Substitutions in a nanobody against a PqqD family protein

The target is a PqqD family protein from Actinomycetes: MMAITTAPGVTQRMLANGHLELTCRTTNRHIECEPVAAAMWIALKQHNGDVDQAATTLSTLWETNEDDTRYDLIALAGSLCSLGMATES

The starting nanobody, numbered sequentially along its chain: EVQLVESGGGLVQPGRSLTLSCAASGFSVSTAAMGWYRQAPGKQRELVAAISIRGIKYADSVKGRFTISRDNAKNSIYLQMNSLRPEDTALYYCARIYSYGRVHLRVWGQGTQVTVSS

Predicted complex (target, then binder):
Amino acid sequence: MMAITTAPGVTQRMLANGHLELTCRTTNRHIECEPVAAAMWIALKQHNGDVDQAATTLSTLWETNEDDTRYDLIALAGSLCSLGMATES
Amino acid sequence: EVQLVESGGGLVQPGRSLTLSCAASGFSVSTAAMGWYRQAPGKQRELVAAISIRGIKYADSVKGRFTISRDNAKNSIYLQMNSLRPEDTALYYCARIYSYGRVHLRVWGQGTQVTVSS
Repeated sequence: MMAITTAPGVTQRMLANGHLELTCRTTNRHIECEPVAAAMWIALKQHNGDVDQAATTLSTLWETNEDDTRYDLIALAGSLCSLGMATES
Repeated sequence: EVQLVESGGGLVQPGRSLTLSCAASGFSVSTAAMGWYRQAPGKQRELVAAISIRGIKYADSVKGRFTISRDNAKNSIYLQMNSLRPEDTALYYCARIYSYGRVHLRVWGQGTQVTVSS
């Protein structure tokens, strides 16, 4: 089971519209997550990068399918890793 | 690494035209969803035009005046802006748009300023 963590040099800022802004200081890459993606990232961080725990929490809160939520979390984590905003450990 | 570099902004008179360019690297524009956004002082950043394999979408305020296009050989997208108005004055951003299920995010370029003024 992989654990997803914030990459070194990345800061985050919650915007007024519920979007989450991620900025990497070393690459100057600038990413904006819409509210669902933002909530998923926050849930991952709350669970120390554990996708399964984040999926259970979010699917319970949102009253949605847990496997679909897990799938979306994996896609988010993979995208943020490929963009240098997160790392697997 | 993914990079987006906008160019082509400037100061122009109302009624004139400009072409903005966005050179992409680290991915292919041919299969990506991409867009142009703008942010006027004191306003939220708003979508101007988007292009993907599914088609093209424009904000109502620019329909008939602006045209988005892509050049796969140059790995670039463009925004042709005709009949420019003072209200088009803004910082224009190129973006790569990611949509996977319910996950939506955007990677931004640095922006290029367009000023429409007498």

Every structure and every effect of a substitution described here is computed, not measured.

We begin with R102G and L105Y in the binder's CDR3 loop. R102 touches target W62, hydrogen-bonds to T69 and forms a salt bridge with D72, while L105 rests on target I31 and C33. What is the expected effect on binding?

Prediction: A large loss, with no reliable placement on the target. Either the missing salt bridge or the bulky, polar tyrosine could be responsible.

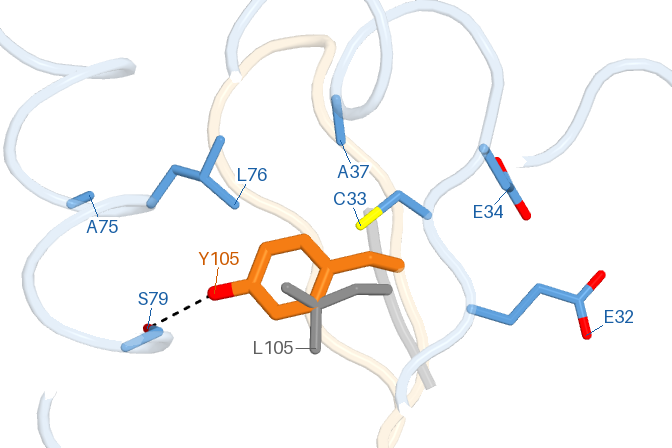
L105Y near target C33 and L76, with the old side chain gray, the new one orange and target residues blue. Throughout, dashed lines are the polar contacts of just the one model drawn; the discussion ignores those that don't recur across predictions.

Binder R106 forms salt bridges with target E32 and E34 and a hydrogen bond with H19; binder V107 touches target R29, I31 and L83. Can we make R106S and V107G without losing binding?

Prediction: No, binding likely drops sharply, and no clear pose emerges. Removing charge pairing and packing together may cost too much. We keep the starting design.

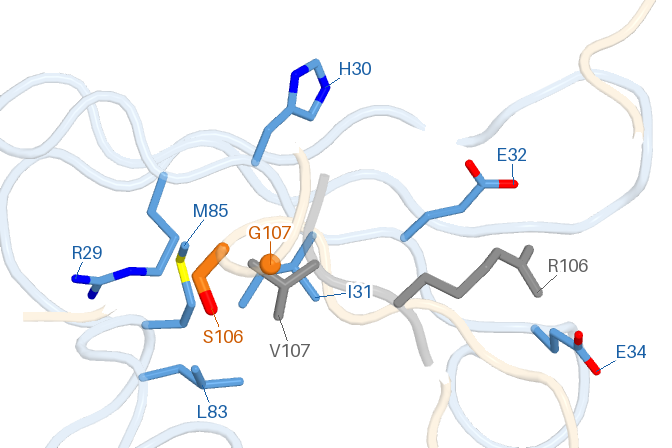
R106S and V107G overlaid on the earlier pose, near target I31, E32 and E34.

Binder H104 lies against target E34, their backbones hydrogen-bonded. Should we expect H104K to leave binding intact or change it?

Prediction: It leaves binding about intact. Lysine keeps both contacts, plausibly because backbone pairing needs no particular side chain. H104 stays.

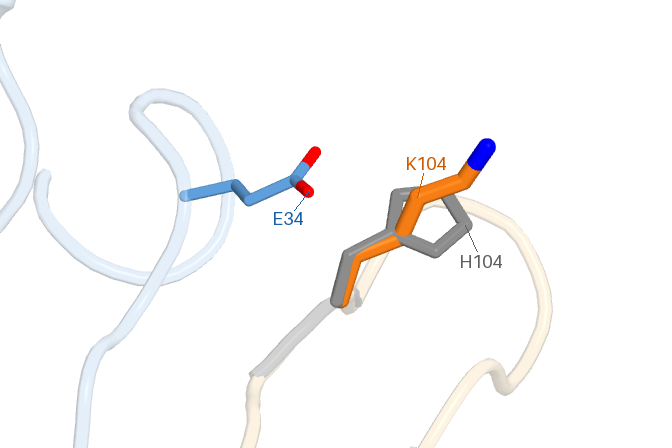
H104K beside target E34.

Binder L105 sits on the target strand at I31 and C33. Does L105F compromise binding relative to the best design so far?

Prediction: No, it is an improvement, and we carry it forward. Phenylalanine keeps those contacts and reaches L76 and S79 on a target helix, apparently filling the space between strand and helix. Binder Y100 also gains a hydrogen bond to target S79, and binder V103 now meets target A37 and M40.

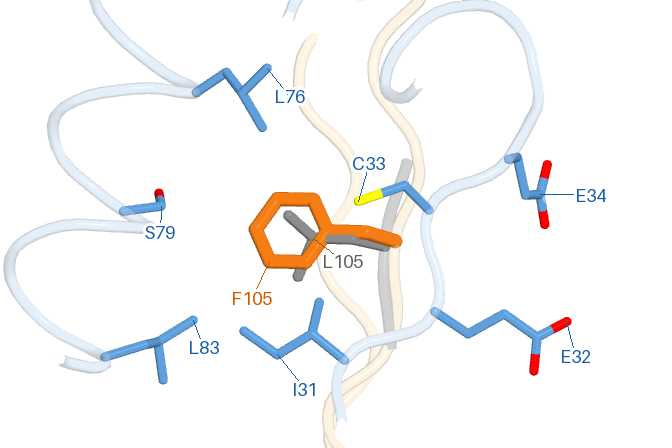
L105F among target I31, C33, L76 and S79.

Binder F105 now spans target I31, C33, L76 and S79. Is F105I deleterious to binding?

Prediction: Yes, it is. Isoleucine touches only target I31 and L76, and the new contacts of binder Y100 and V103 disappear. A smaller, branched side chain seems to fill the space less well.

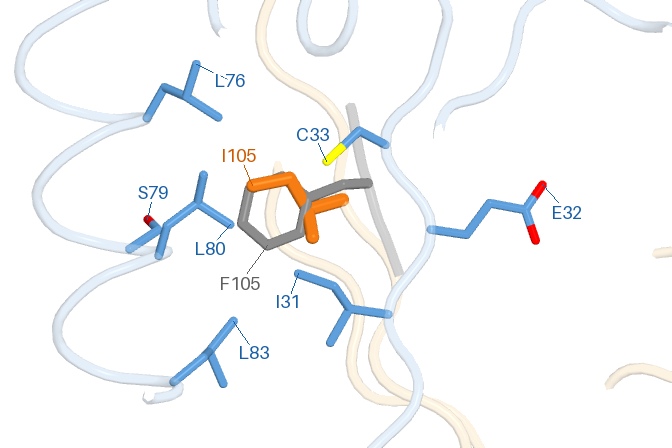
F105I among target I31, C33 and L76.

What should F105R do to binding, at that same site between target I31 and L76?

Prediction: It should weaken it greatly. No dependable complex is found, probably because arginine brings a charge into largely nonpolar surroundings.

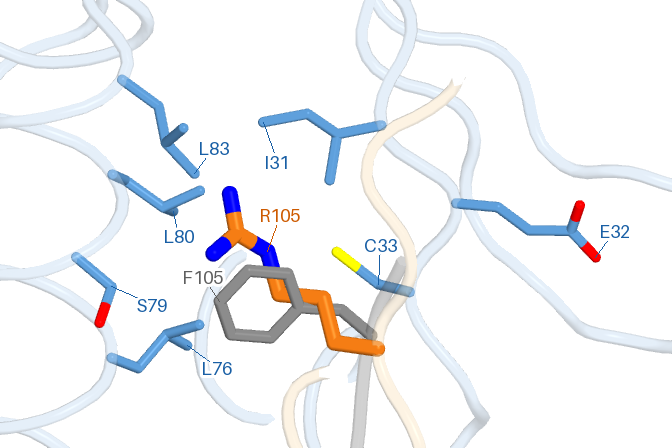
F105R overlaid on the earlier pose, near target I31 and L76.

Binder R106 pairs its backbone with target E32 and its charge with E32 and E34. Can we make R106Q without sacrificing binding?

Prediction: Yes, binding should hold about steady. Glutamine keeps the backbone bond and hydrogen-bonds to target E34. Target E32 loses a hydrogen bond to binder W108 but gains a salt bridge with binder R45, which may compensate. R106 stays.

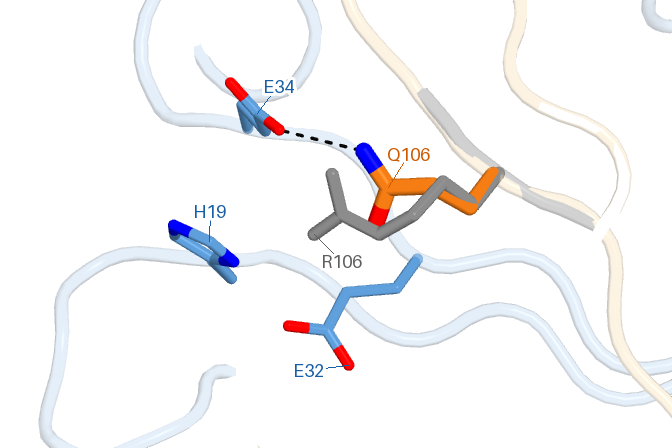
R106Q near target H19, E32 and E34.

This round combines V103D and F105L. V103 touches target A37, M40, D72 and L76, and F105 links the target's strand and helix. Will binding hold or change?

Prediction: It changes, much for the worse, with no settled pose. The starting design docked with leucine at 105, so suspicion falls on aspartate, a negative charge among nonpolar residues and beside target D72.

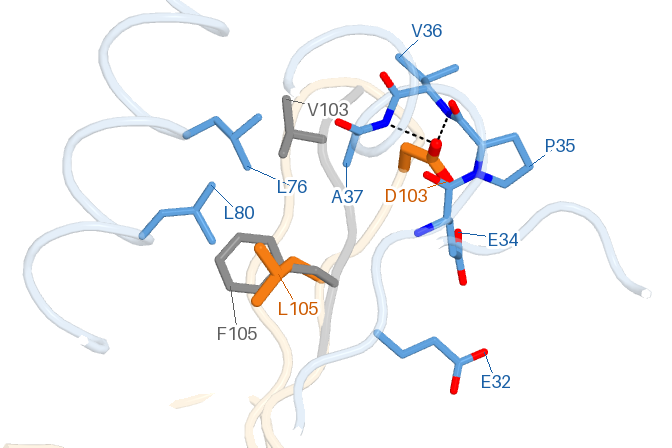
V103D and F105L near target E34, A37 and L76.

Binder H104 contacts target E34, and binder F105 contacts target I31, C33, L76 and S79. Do H104K and F105I together compromise binding?

Prediction: Yes, they do. Lysine preserves the E34 contacts, but isoleucine reaches only target C33 and L76. The earlier single substitutions point to F105I as the cause.

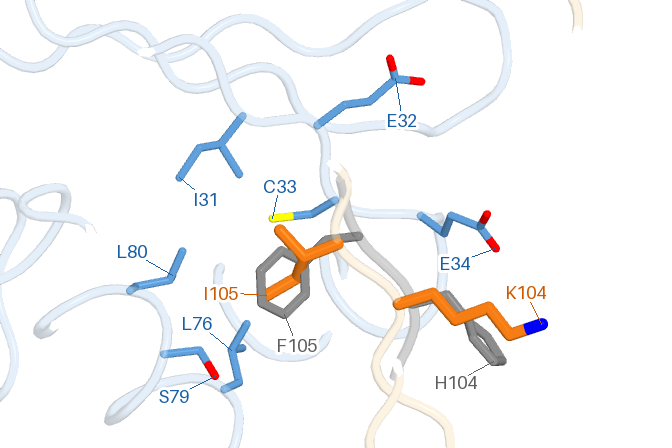
H104K and F105I near target C33, E34 and L76.

Binder V103 nestles among target A37, M40, D72 and L76. Is V103R harmful to binding?

Prediction: Yes, severely, and the binder has no convincing placement. Although arginine could in principle pair with target D72, it is probably too long and polar for this spot.

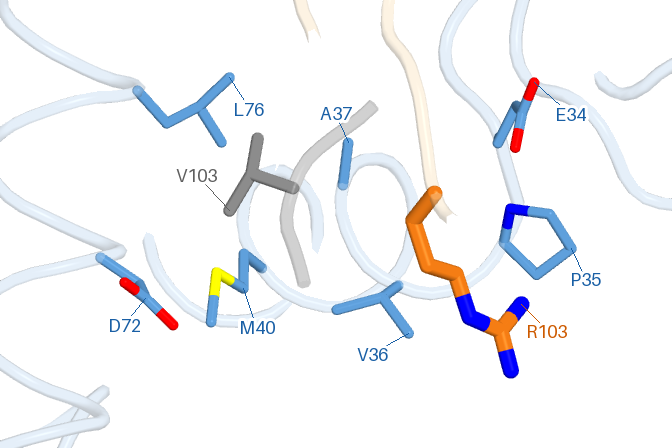
V103R overlaid on the earlier pose, near target A37, M40 and D72.

Consider V103I with F105I, where the old side chains both touch target L76. What effect on binding do we expect?

Prediction: Weaker binding. I103 lacks valine's contact with target A37, I105 touches only target I31 and C33, and binder Y100 loses target A75 and S79. F105I alone was already unfavorable, so the part played by V103I is unclear.

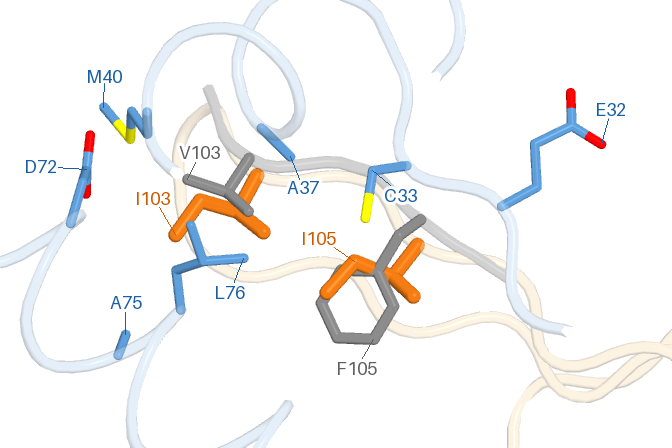
V103I and F105I near target C33, M40 and L76.

The best design so far still has F105 against target I31, C33, L76 and S79. Can we make F105P and keep binding?

Prediction: No, binding likely falls steeply. The binder adopts a different pose, with proline against target V36 and W62. Proline removes the aromatic ring and may distort the backbone that pairs with the target strand.

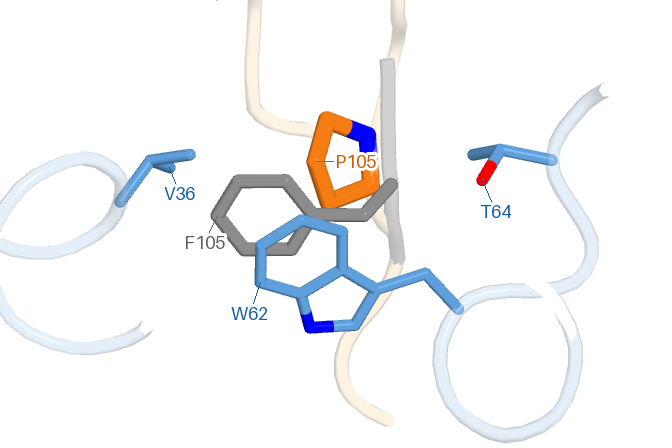
F105P near target V36, W62 and T64, with the old binder overlaid on the new pose.

F105S puts a small hydroxyl side chain where the ring meets target I31 and L76. Does that leave binding intact or alter it?

Prediction: It makes binding far worse, leaving no trustworthy pose. Serine is presumably too small and polar to fill the site.

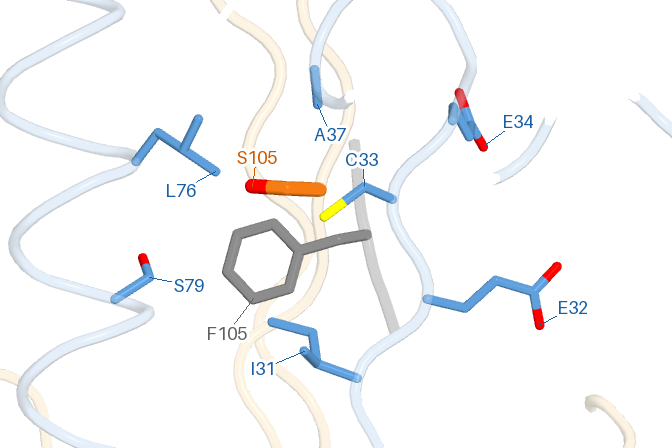
F105S among target I31, C33, L76 and S79.

Binder Y100 touches target A75 and hydrogen-bonds to S79, while binder H104 pairs with target E34. Do Y100W and H104I compromise binding?

Prediction: No, they improve it, and both are carried forward. Tryptophan trades the hydrogen bond for packing along target D72, A75 and L76, and isoleucine keeps the E34 contacts. Binder Y98 gains target S79, while binder V103 loses target L76 and binder R106 its salt bridge to target E32. This round alone cannot divide the credit.

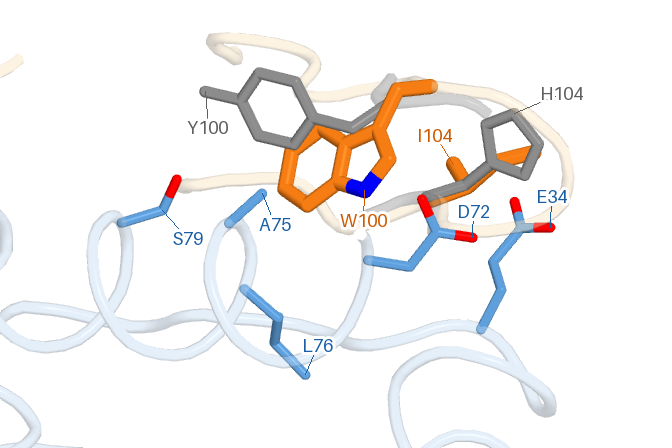
Y100W and H104I near target E34, D72, A75 and L76.

Binder W100 lies along target D72, A75 and L76. With I104 retained, is W100Y deleterious to binding?

Prediction: Yes. Tyrosine regains the hydrogen bond to target S79 but loses D72 and L76. Tryptophan therefore contributes in its own right, perhaps because packing along this helix is worth more than that bond.

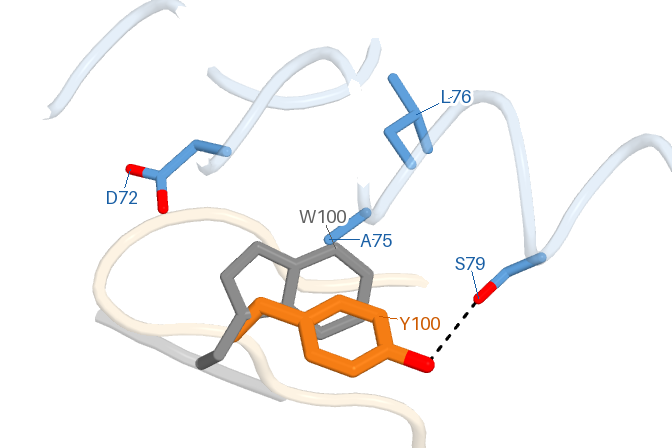
W100Y beside target D72, A75, L76 and S79.

Binder F105 now also reaches target L83, and binder R106 bonds with target E32 and E34. What is the expected effect of F105M with R106Y?

Prediction: Diminished binding. Methionine touches target I31, C33 and L80 but misses L76, S79 and L83. Tyrosine keeps the backbone bond and lies against both glutamates, with a hydrogen bond replacing the E34 salt bridge. Either substitution could account for the loss.

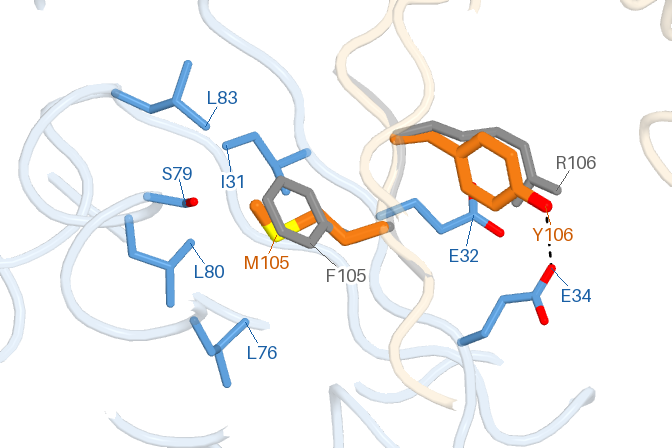
F105M and R106Y near target I31, E32, E34 and L80.

Binder V107 rests against target R29, I31 and L83. Can we make V107H without losing binding?

Prediction: Yes, binding should improve, and we adopt it. Histidine keeps target I31 and L83 but gives up R29, while binder F105 gains target L80. The phenylalanine may sit more snugly, though the contacts do not clearly explain the gain.

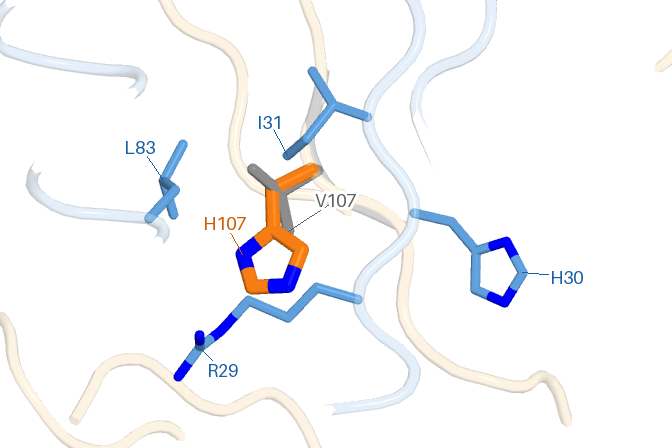
V107H near target R29, I31 and L83.

Binder I104 pairs with target E34, and binder F105 touches target I31, C33, L76, S79, L80 and L83. Should I104Y with F105R preserve binding or change it?

Prediction: They change it, greatly for the worse, and no credible pose remains. F105R did likewise alone, so charge in this pocket probably suffices, and we learn little about tyrosine at 104.

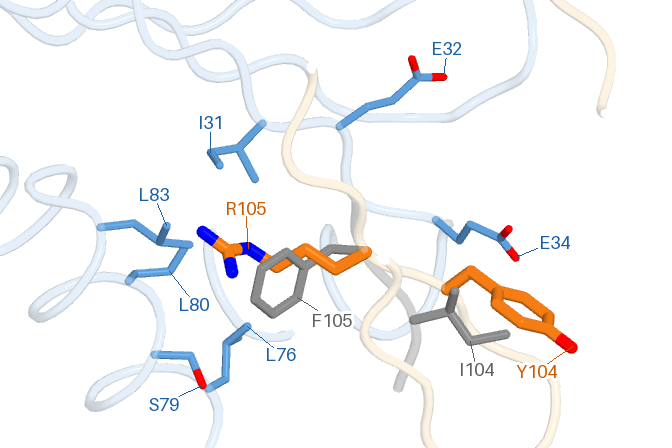
I104Y and F105R overlaid on the earlier pose, near target I31, E34 and L76.

Binder W100 still covers target D72, A75 and L76. Does W100H compromise binding relative to the best design so far?

Prediction: No, it roughly matches it. Histidine keeps target D72 and A75, and binder V103 picks up target L76. Both histidine and tryptophan touch D72, which may be their advantage over tyrosine. W100 stays.

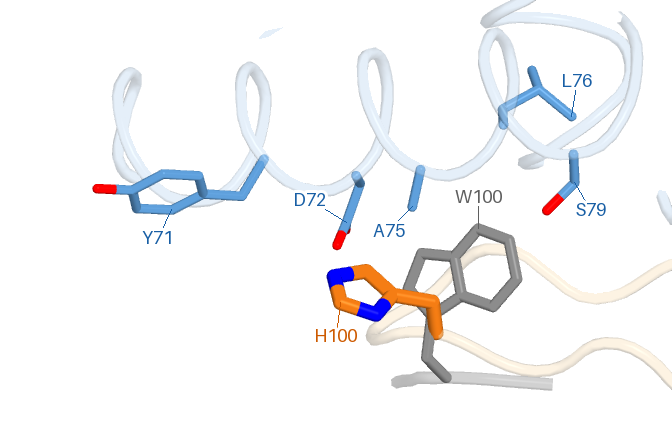
W100H beside target D72, A75 and L76.

The best design overall carries Y100W, H104I, L105F and V107H, and is predicted to bind far better than the start, with a confidently modelled interface: EVQLVESGGGLVQPGRSLTLSCAASGFSVSTAAMGWYRQAPGKQRELVAAISIRGIKYADSVKGRFTISRDNAKNSIYLQMNSLRPEDTALYYCARIYSWGRVIFRHWGQGTQVTVSS

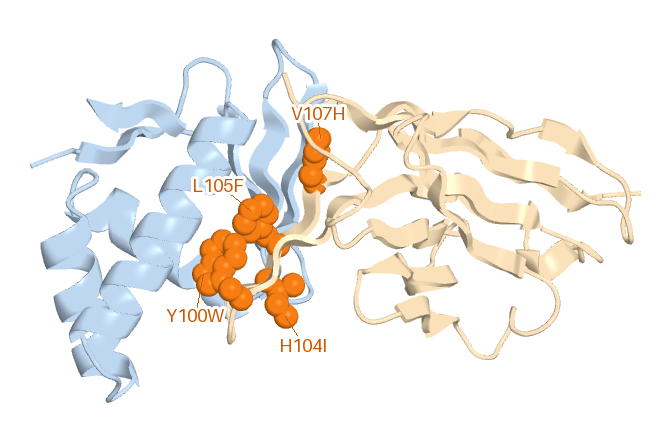
The final complex, with the target pale blue, the binder pale orange and the substituted side chains as orange spheres.

What, then, does this target want? The predictions favor a binder that runs along its strand, with the backbones of binder residues 104, 106 and 108 bonded to target E34, E32 and H30. Side chains have some freedom here: histidine, lysine and isoleucine all keep the pairing at 104, and glutamine can replace arginine at 106. Binder E1 and V2 hold target R29, though neither was varied.

Above all, the predictions favor phenylalanine at 105, between target I31 and C33 and the helix from L76 to L83. Around it they favor a small nonpolar valine at 103, tryptophan or histidine at 100 against target D72 and A75, and histidine over valine at 107. They argue against either charge at 103, and against smaller aliphatic residues, serine, proline or arginine at 105.